# Tuning a minibinder against a Haematobacter NlpC/P60 protein

The target is an NlpC/P60 domain-containing protein from Haematobacter.

Target sequence: MSAWWADYIGVEYGEEPGKFTCWSLVRQVYADQLGIDLPVYGEIEASDLLRVARAMDAGQASDGWIEVMEPREYDVILMRAPRGNGRVVHVGVVAGGGCLHVEQSTATCLVPLQHFSVAGRIKGFRRKSDEQTGNG

Starting binder: MKLEEFAEKLMEAPNKKEFRKIVKESGYDLTDKQIEKLYYIFGAMKKKEYREELKKDKKKRKELLKQYVEIMQEYLKKIA

Co-folded model of the target and the binder:
């Protein structure tokens, strides 16, 4: 009923108005759909992605993020590079059973979680415990 | 055209021009903007290495087709 994710599709990667970085897309989704103002972790650089991953990993203690095994709508998806060293360098959000995300060489897209471009990159899912979509 | 057949053809389209042709011939009445959004939904399939991986793994192809059909059902309902 609520393919809310469709409005984001096709927005180009970038830091200028009207474009998204991987984290700023997640922030926009949370603001638009959940009314949650997620922190800014800087520009979309490798170091900034590591800060996002660290904040997520520490989330149960400081920001209300919990690690979950079964993805639900709006969960944050932590991803590594396709051939990287296993560190988180990218994020997306669960939407319609898939991964809504944007990377430097692409525009915002929705990819099934089982797709080769994301499935082997997923390191985990994080859920915001105090403003999740509920039992819904 | 049935939704599963439509999704399968879109998964196999090698470029934007063929993708748009499939949509135009499908019987679904989509605007140019809506066609572009579908293109980004199927965007990961336009890379040749991913299409080649699916030739090796029929189970994965079937799973992905099912997931694309579900995504398309939601999208088509939204824009109806």
């Amino acid at each position: 009923m609520s393919a809310w994710w469709a409005d984001y599709i096709g927005v180009e990667y970038g830091e200028e108005p009207g474009k998204f970085t991987c984290w700023s897309l997640v922030r926009q989704v949370y603001a638009d759909q959940l009314g949650i103002d997620l922190p800014v972790y800087g520009e979309i650089e490798a170091s900034d992605l590591l800060r996002v991953a660290r904040a997520m990993d520490a989330g149960q203690a400081s920001d209300g993020w919990i690690e979950v095994m079964e993805p639900r709508e709006y969960d944050v998806i932590l991803m590594r590079a396709p051939r990287g060293n296993g560190r988180v360098v990218h994020v997306g959000v669960v939407a319609g059973g898939g991964c809504l995300h944007v990377e430097q060489s692409t525009a915002t897209c929705l990819v099934p979680l089982q797709h080769f471009s994301v499935a082997g990159r997923i390191k985990g899912f994080r859920r915001k415990s105090d403003e999740q979509t509920g039992n819904g | 055209m049935k939704l599963e057949e439509f999704a399968e053809k879109l998964m196999e389209a090698p470029n934007k021009k063929e993708f748009r042709k499939i949509v135009k011939e499908s019987g679904y009445d989509l605007t140019d903007k809506q066609i572009e959004k579908l293109y980004y939904i199927f965007g990961a399939m336009k890379k040749k290495e991913y299409r080649e991986e699916l030739k090796k793994d029929k189970k994965k192809r079937k799973e992905l087709l099912k997931q694309y059909v579900e995504i398309m059902q939601e999208y088509l309902k939204k824009i109806a």

Every structure and effect on binding here is a computed prediction, not a measurement.

## The helices facing the target's N-terminal region

Problem: What happens when the binder's Ile41 changes to Trp, Glu53 to Met and Tyr75 to Ile?

Solution: Computed binding goes down sharply. In the starting binder, our parent sequence, Ile41 (helix 3) touches target Trp5 and Ile9, Glu53 (helix 4) target Phe116, and Tyr75 (helix 5) target Ala6. The candidate cannot be placed reliably, so its contacts are unknown.

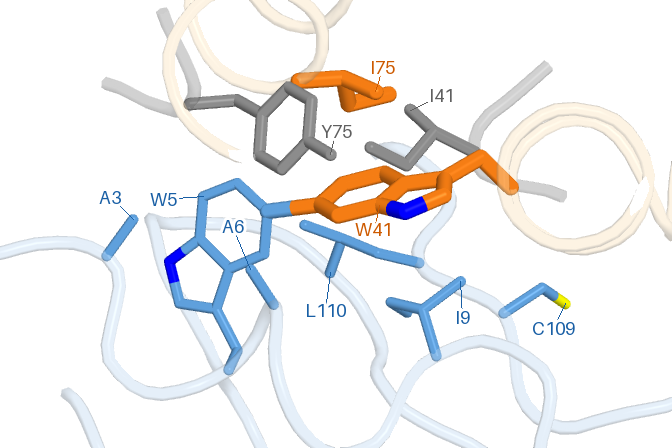
Ile41 to Trp and Tyr75 to Ile, with old side chains gray, new ones orange, and target residues including Trp5, Ala6 and Ile9 blue. These views use one predicted model apiece and draw its polar contacts as dashes; some don't hold up in repeat predictions, and the text doesn't count them.

Problem: How about Ala44 to Ser, Gln67 to Ile and Lys78 to Glu?

Solution: This candidate is predicted to bind worse. Ser44 gains a hydrogen bond to target His115, and Ile67 keeps glutamine's contacts with target Pro112 and Gln114. However, position 78 loses target Ala6, and binder Lys37 loses its hydrogen bond to the target's Ile9 backbone, which may outweigh the gain.

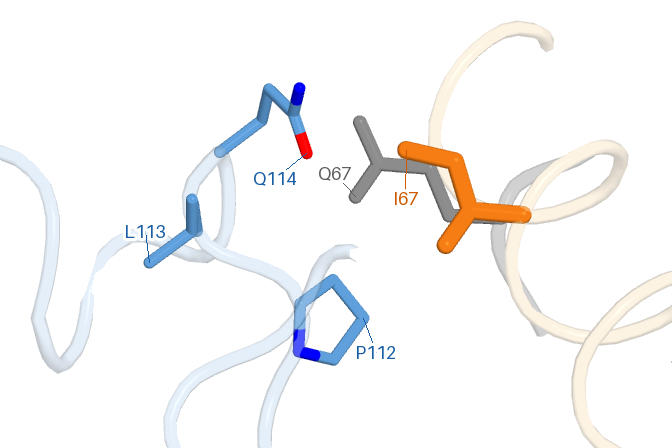
Gln67 to Ile beside target Pro112, Leu113 and Gln114.

Problem: What do Tyr40 to Leu, Ile41 to Ala and Ile71 to Leu do?

Solution: They are predicted to impair binding severely, leaving no dependable bound structure. In the parent sequence, Tyr40 covers target Ile9, Gly10 and Ala107, while Ile71 meets target Trp5, Leu110 and Pro112. Shrinking neighbors on helix 3 may leave this largely nonpolar surface poorly covered.

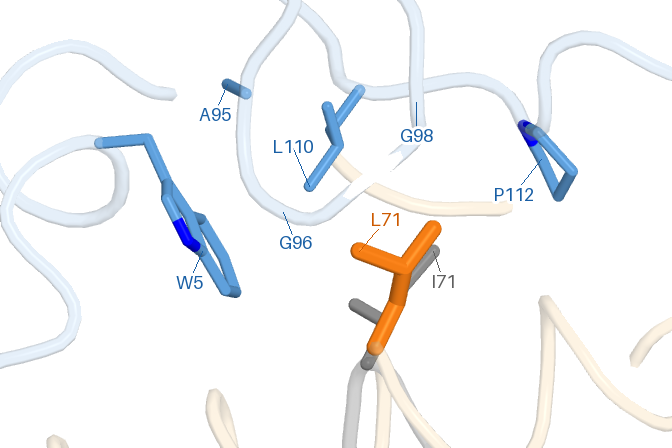
Ile71 to Leu among target Trp5, Leu110 and Pro112.

Problem: What follows from Lys37 to Tyr and Ile41 to Tyr, both on helix 3?

Solution: Computed binding falls steeply, and the binder's placement becomes uncertain. Lys37 originally hydrogen-bonds to the backbone of target Ala6 and Ile9. A rigid ring probably cannot mimic that flexible amine, and Tyr41 may fit poorly too.

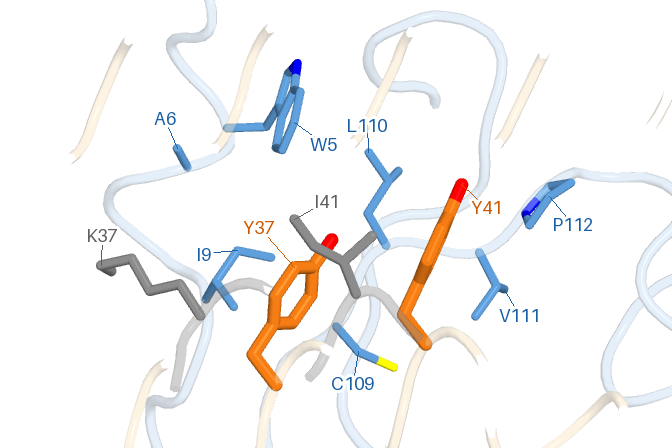
Lys37 to Tyr and Ile41 to Tyr near target Trp5, Ala6 and Ile9.

## The flanks at target Phe116 and Ala6

Problem: How does the binder respond to Glu53 to Lys, Leu54 to Gln and Glu63 to Asp?

Solution: It is predicted to bind far worse, with no trustworthy arrangement on the target. The parent's Glu53 and Leu54 lie against target Phe116, while Glu63 only grazes target Gln114. Polar glutamine may be a poor substitute for leucine beside that ring.

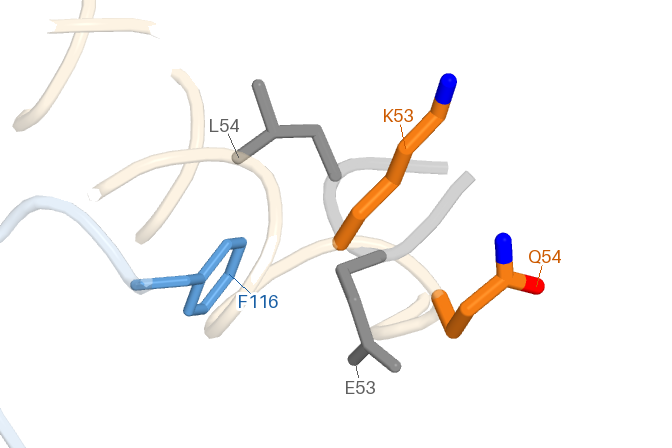
Glu53 to Lys and Leu54 to Gln by target Phe116, with the candidate overlaid on the parent's pose.

Problem: What about Glu52 to Lys with Lys78 to Glu?

Solution: Computed binding goes down. Position 52 has no lasting target contact either way, so suspicion falls on Glu78, near the end of helix 5, which keeps target Ala3 but again loses Ala6. Its negative charge may be unwelcome near target Asp7.

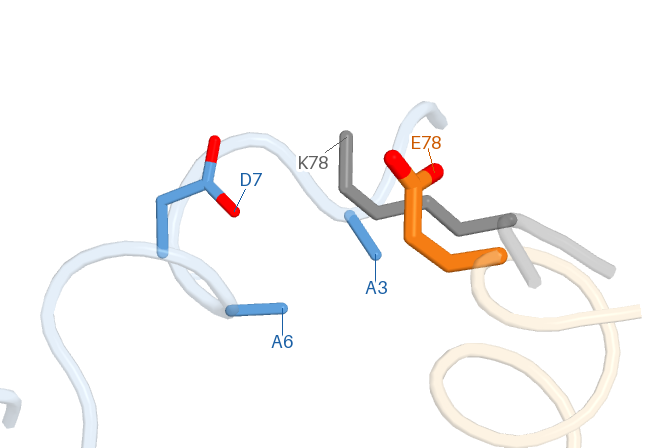
Lys78 to Glu alongside target Ala3, Ala6 and Asp7.

## Around target Leu110 and Pro112

Problem: What comes of combining Ile41 to Trp, Ala44 to Ile and Tyr68 to Ile?

Solution: The candidate is predicted to bind much worse, and no reliable complex emerges. In the parent sequence, Ala44 sits against target His115 and Tyr68 against target Pro112. Extra bulk on helix 3 could hold the surfaces apart.

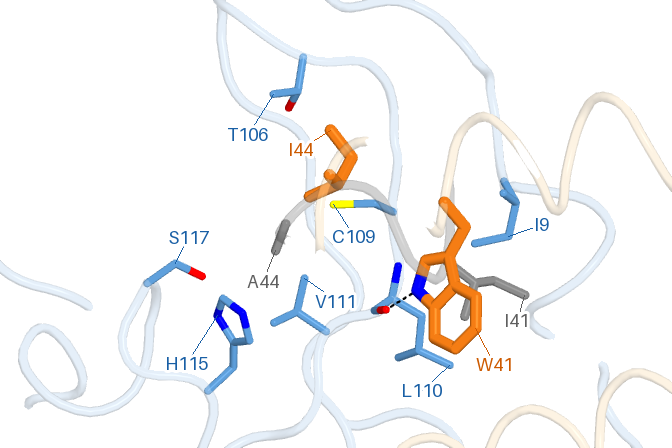
Ile41 to Trp and Ala44 to Ile with target Ile9, Leu110, Val111 and His115.

Problem: How do Tyr40 to Lys and Ile71 to Leu fare?

Solution: The pair is predicted to impair binding. Lys40 retains target Ile9 and Gly10 but misses Ala107, perhaps for lack of a broad ring. Leu71 trades target Pro112 for Gly96. Binder Lys78 gains a salt bridge to target Asp7, while binder Lys37 loses its hydrogen bond to target Ile9.

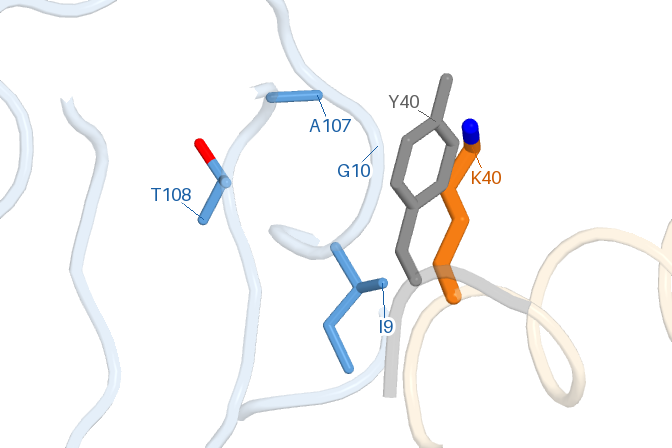
Tyr40 to Lys facing target Ile9, Gly10 and Ala107.

Problem: What is the effect of Ala44 to Val and Tyr68 to Arg?

Solution: Computed binding drops. Position 44 shifts from target His115 to Val111, and Arg68 touches target Pro112 as tyrosine does. Placing a charge against nonpolar proline may be costly, as may enlarging Ala44.

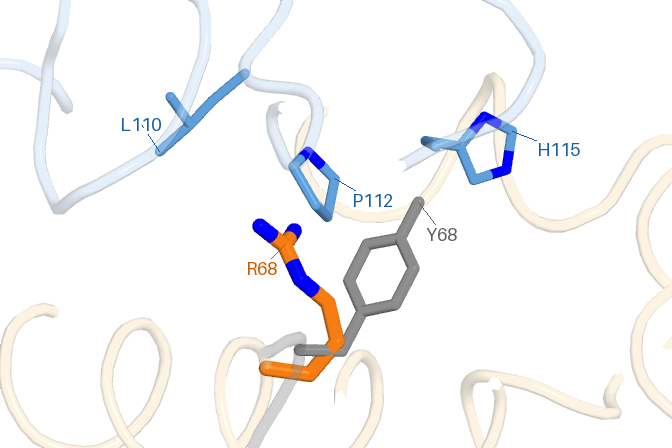
Tyr68 to Arg near target Leu110, Pro112 and His115.

Problem: What happens with Leu54 to Phe and Ile71 to Phe?

Solution: This candidate is predicted to bind better and becomes the parent sequence. Phe54 keeps the contact with target Phe116. Phe71 retains target Leu110 and Pro112, gives up Trp5, and adds Gly98 and Val111, plausibly filling this nonpolar patch more fully. Binder Tyr40 also reaches target Cys109, and binder Lys78 forms a salt bridge with target Asp7.

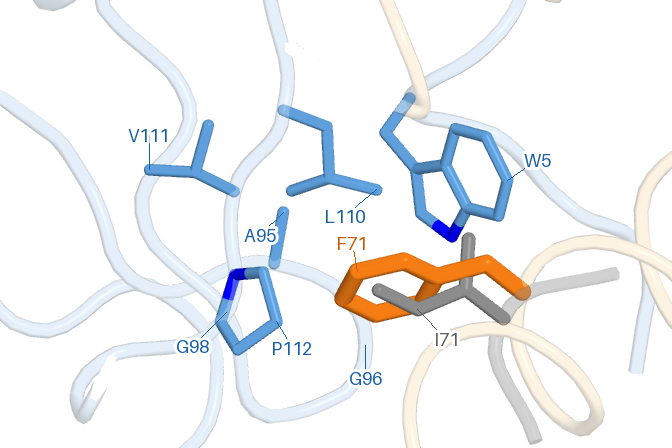
Ile71 to Phe among target Gly98, Leu110, Val111 and Pro112.

Problem: How does this parent respond to Ile41 to Trp and Tyr50 to Glu?

Solution: Computed binding plunges, and the binder has no clear placement. Tyr50, on helix 4, normally rests on target Phe116 and Ser117, where glutamate would offer less nonpolar surface. Tryptophan may also be too large for isoleucine's spot by target Trp5 and Ile9.

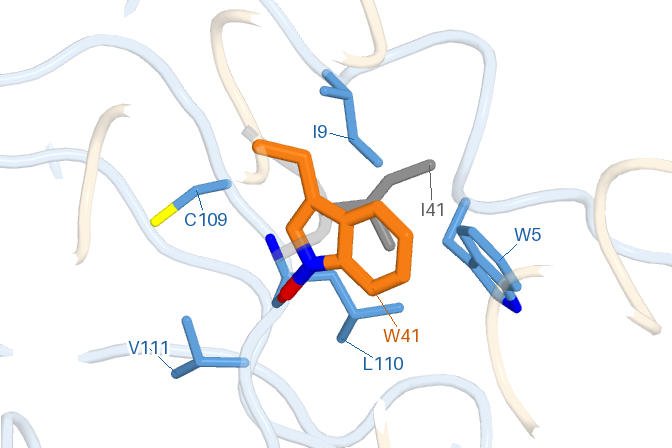
Ile41 to Trp beside target Trp5, Ile9 and Leu110.

Problem: What about Glu53 to Phe and Phe71 to Tyr?

Solution: These mutations are predicted to impair binding greatly. Position 53 still touches target Phe116, though binder Lys60 no longer does. Tyr71 loses target Val111 but adds Trp5 and hydrogen bonds to the target backbone at Gly96 and Gly98. Burying a hydroxyl may cost more than those bonds repay, but the contacts do not explain so large a drop.

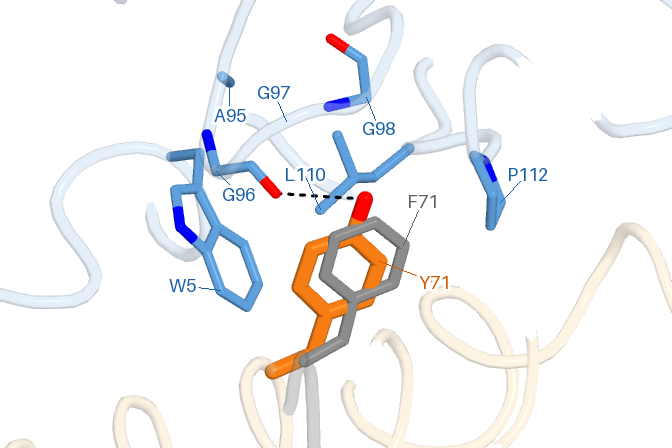
Phe71 to Tyr with target Trp5, Gly96, Gly98 and Leu110.

## The periphery and the face of helix 5

Problem: What do Phe19 to Leu, on helix 2, and Lys46 to Asn, on helix 3, do?

Solution: Computed binding goes up, and both mutations join the parent sequence. Neither new residue contacts the target consistently, and Lys46's salt bridge to target Glu103 disappears. Binder Tyr50 regains a contact with target His115, but the contacts offer no clear explanation.

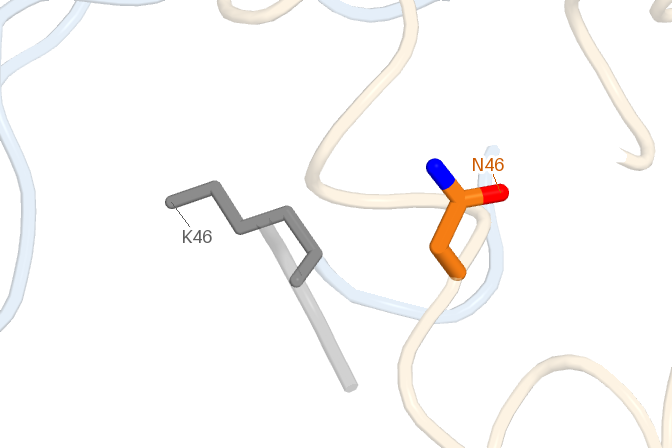
Lys46 to Asn, with the old binder overlaid on the new pose and no target residue close enough to draw.

Problem: How do Gly43 to Ser, Leu64 to Ile and Glu70 to Gln fare?

Solution: Together they are predicted to improve binding, and all are carried forward. Ser43 just brushes target Cys109, and Ile64 adds target His115 to leucine's Pro112 and Gln114. Gln70 hydrogen-bonds to the target's Gly96 backbone, where Glu70 has no steady contact, presumably because an amide can donate a hydrogen bond. Helix 3's contacts shift too: Ala44 gains target Val111 and His115, while Tyr40 and Ile41 lose some of theirs.

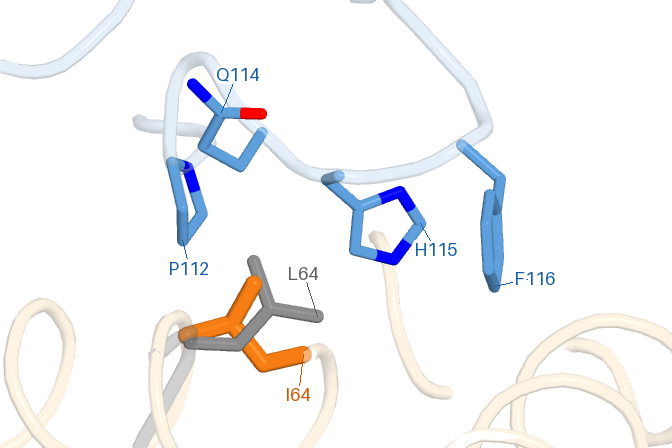
Leu64 to Ile against target Pro112, Gln114 and His115.

Problem: What follows from Phe54 to Leu and Phe71 to Leu?

Solution: Computed binding is essentially unchanged, so the parent sequence stays. Leu54 keeps target Phe116 but loses His115. Leu71 keeps target Trp5 and Leu110, exchanging Gly98, Val111 and Pro112 for Gly96. Binder Tyr40 recovers target Cys109 and a backbone hydrogen bond with target Leu110, which may compensate. In this background, the rings seem dispensable.

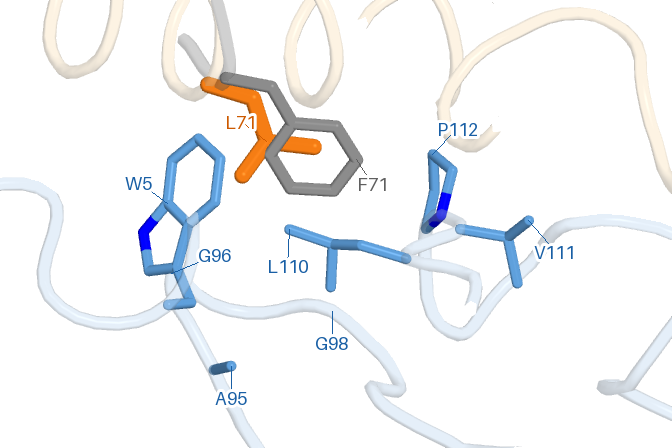
Phe71 to Leu among target Trp5, Gly96, Leu110 and Pro112.

Problem: What happens with Gln70 to Lys, Phe71 to Met and Lys78 to Glu?

Solution: The candidate is predicted to bind far worse. Lys70 loses the hydrogen bond to target Gly96, Met71 holds only target Leu110 and Pro112, and Glu78 gives up target Ala6 and the Asp7 salt bridge. These losses along helix 5 probably add up.

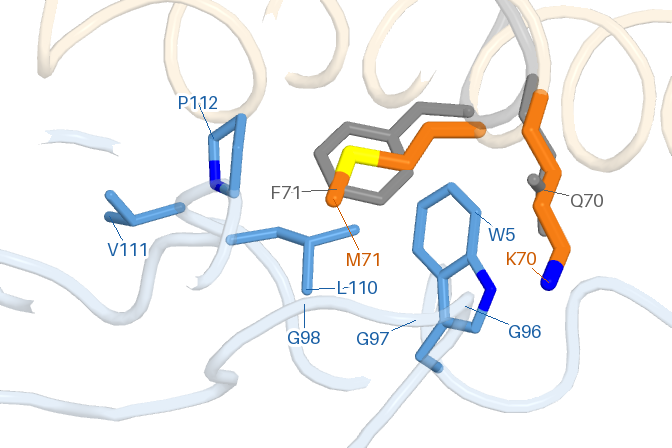
Gln70 to Lys and Phe71 to Met near target Trp5, Gly96, Leu110 and Pro112.

## What this target wants from a binder

The best design carries Phe19 to Leu, Gly43 to Ser, Lys46 to Asn, Leu54 to Phe, Leu64 to Ile, Glu70 to Gln and Ile71 to Phe. It is predicted to bind far better than the start, with a confidently modelled interface.

Best binder: MKLEEFAEKLMEAPNKKELRKIVKESGYDLTDKQIEKLYYIFSAMNKKEYREEFKKDKKKRKEILKQYVQFMQEYLKKIA

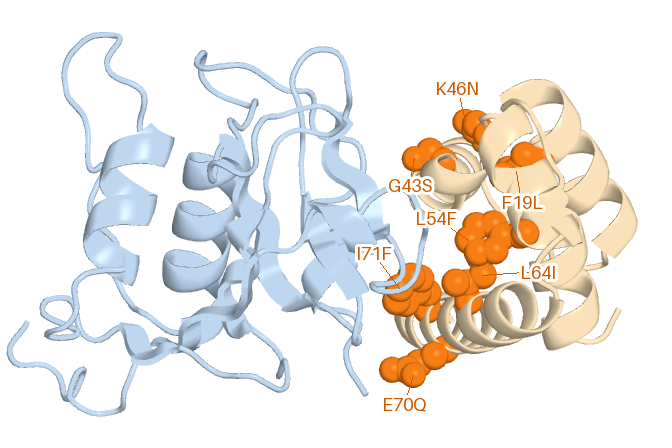
The whole complex, with the target pale blue, the binder pale orange and side chains that differ from the start as orange spheres.

No mutation is tested alone, so individual preferences are inferences. On binder helix 3, the predictions favor Lys37 as a donor to the target backbone, a broad Tyr40, a medium-sized nonpolar Ile41 and a small Ala44. Around target His115 and Phe116, they favor keeping binder Tyr50 and Glu53, with a hydrophobic Phe or Leu at 54.

On binder helix 5, they favor Ile64 and Tyr68 against target Pro112, and a nonpolar residue at 71 against target Trp5 and Leu110, either Phe or, in the best design's background, Leu. Polar anchors complete this face: Gln70 for the target's Gly96 backbone and Lys78 for its Asp7.

The predictions argue against a much larger or smaller residue at binder position 41, extra bulk at 44, charges replacing the tyrosines at 40, 50 and 68, Tyr or Met at 71, and a negative charge at 78.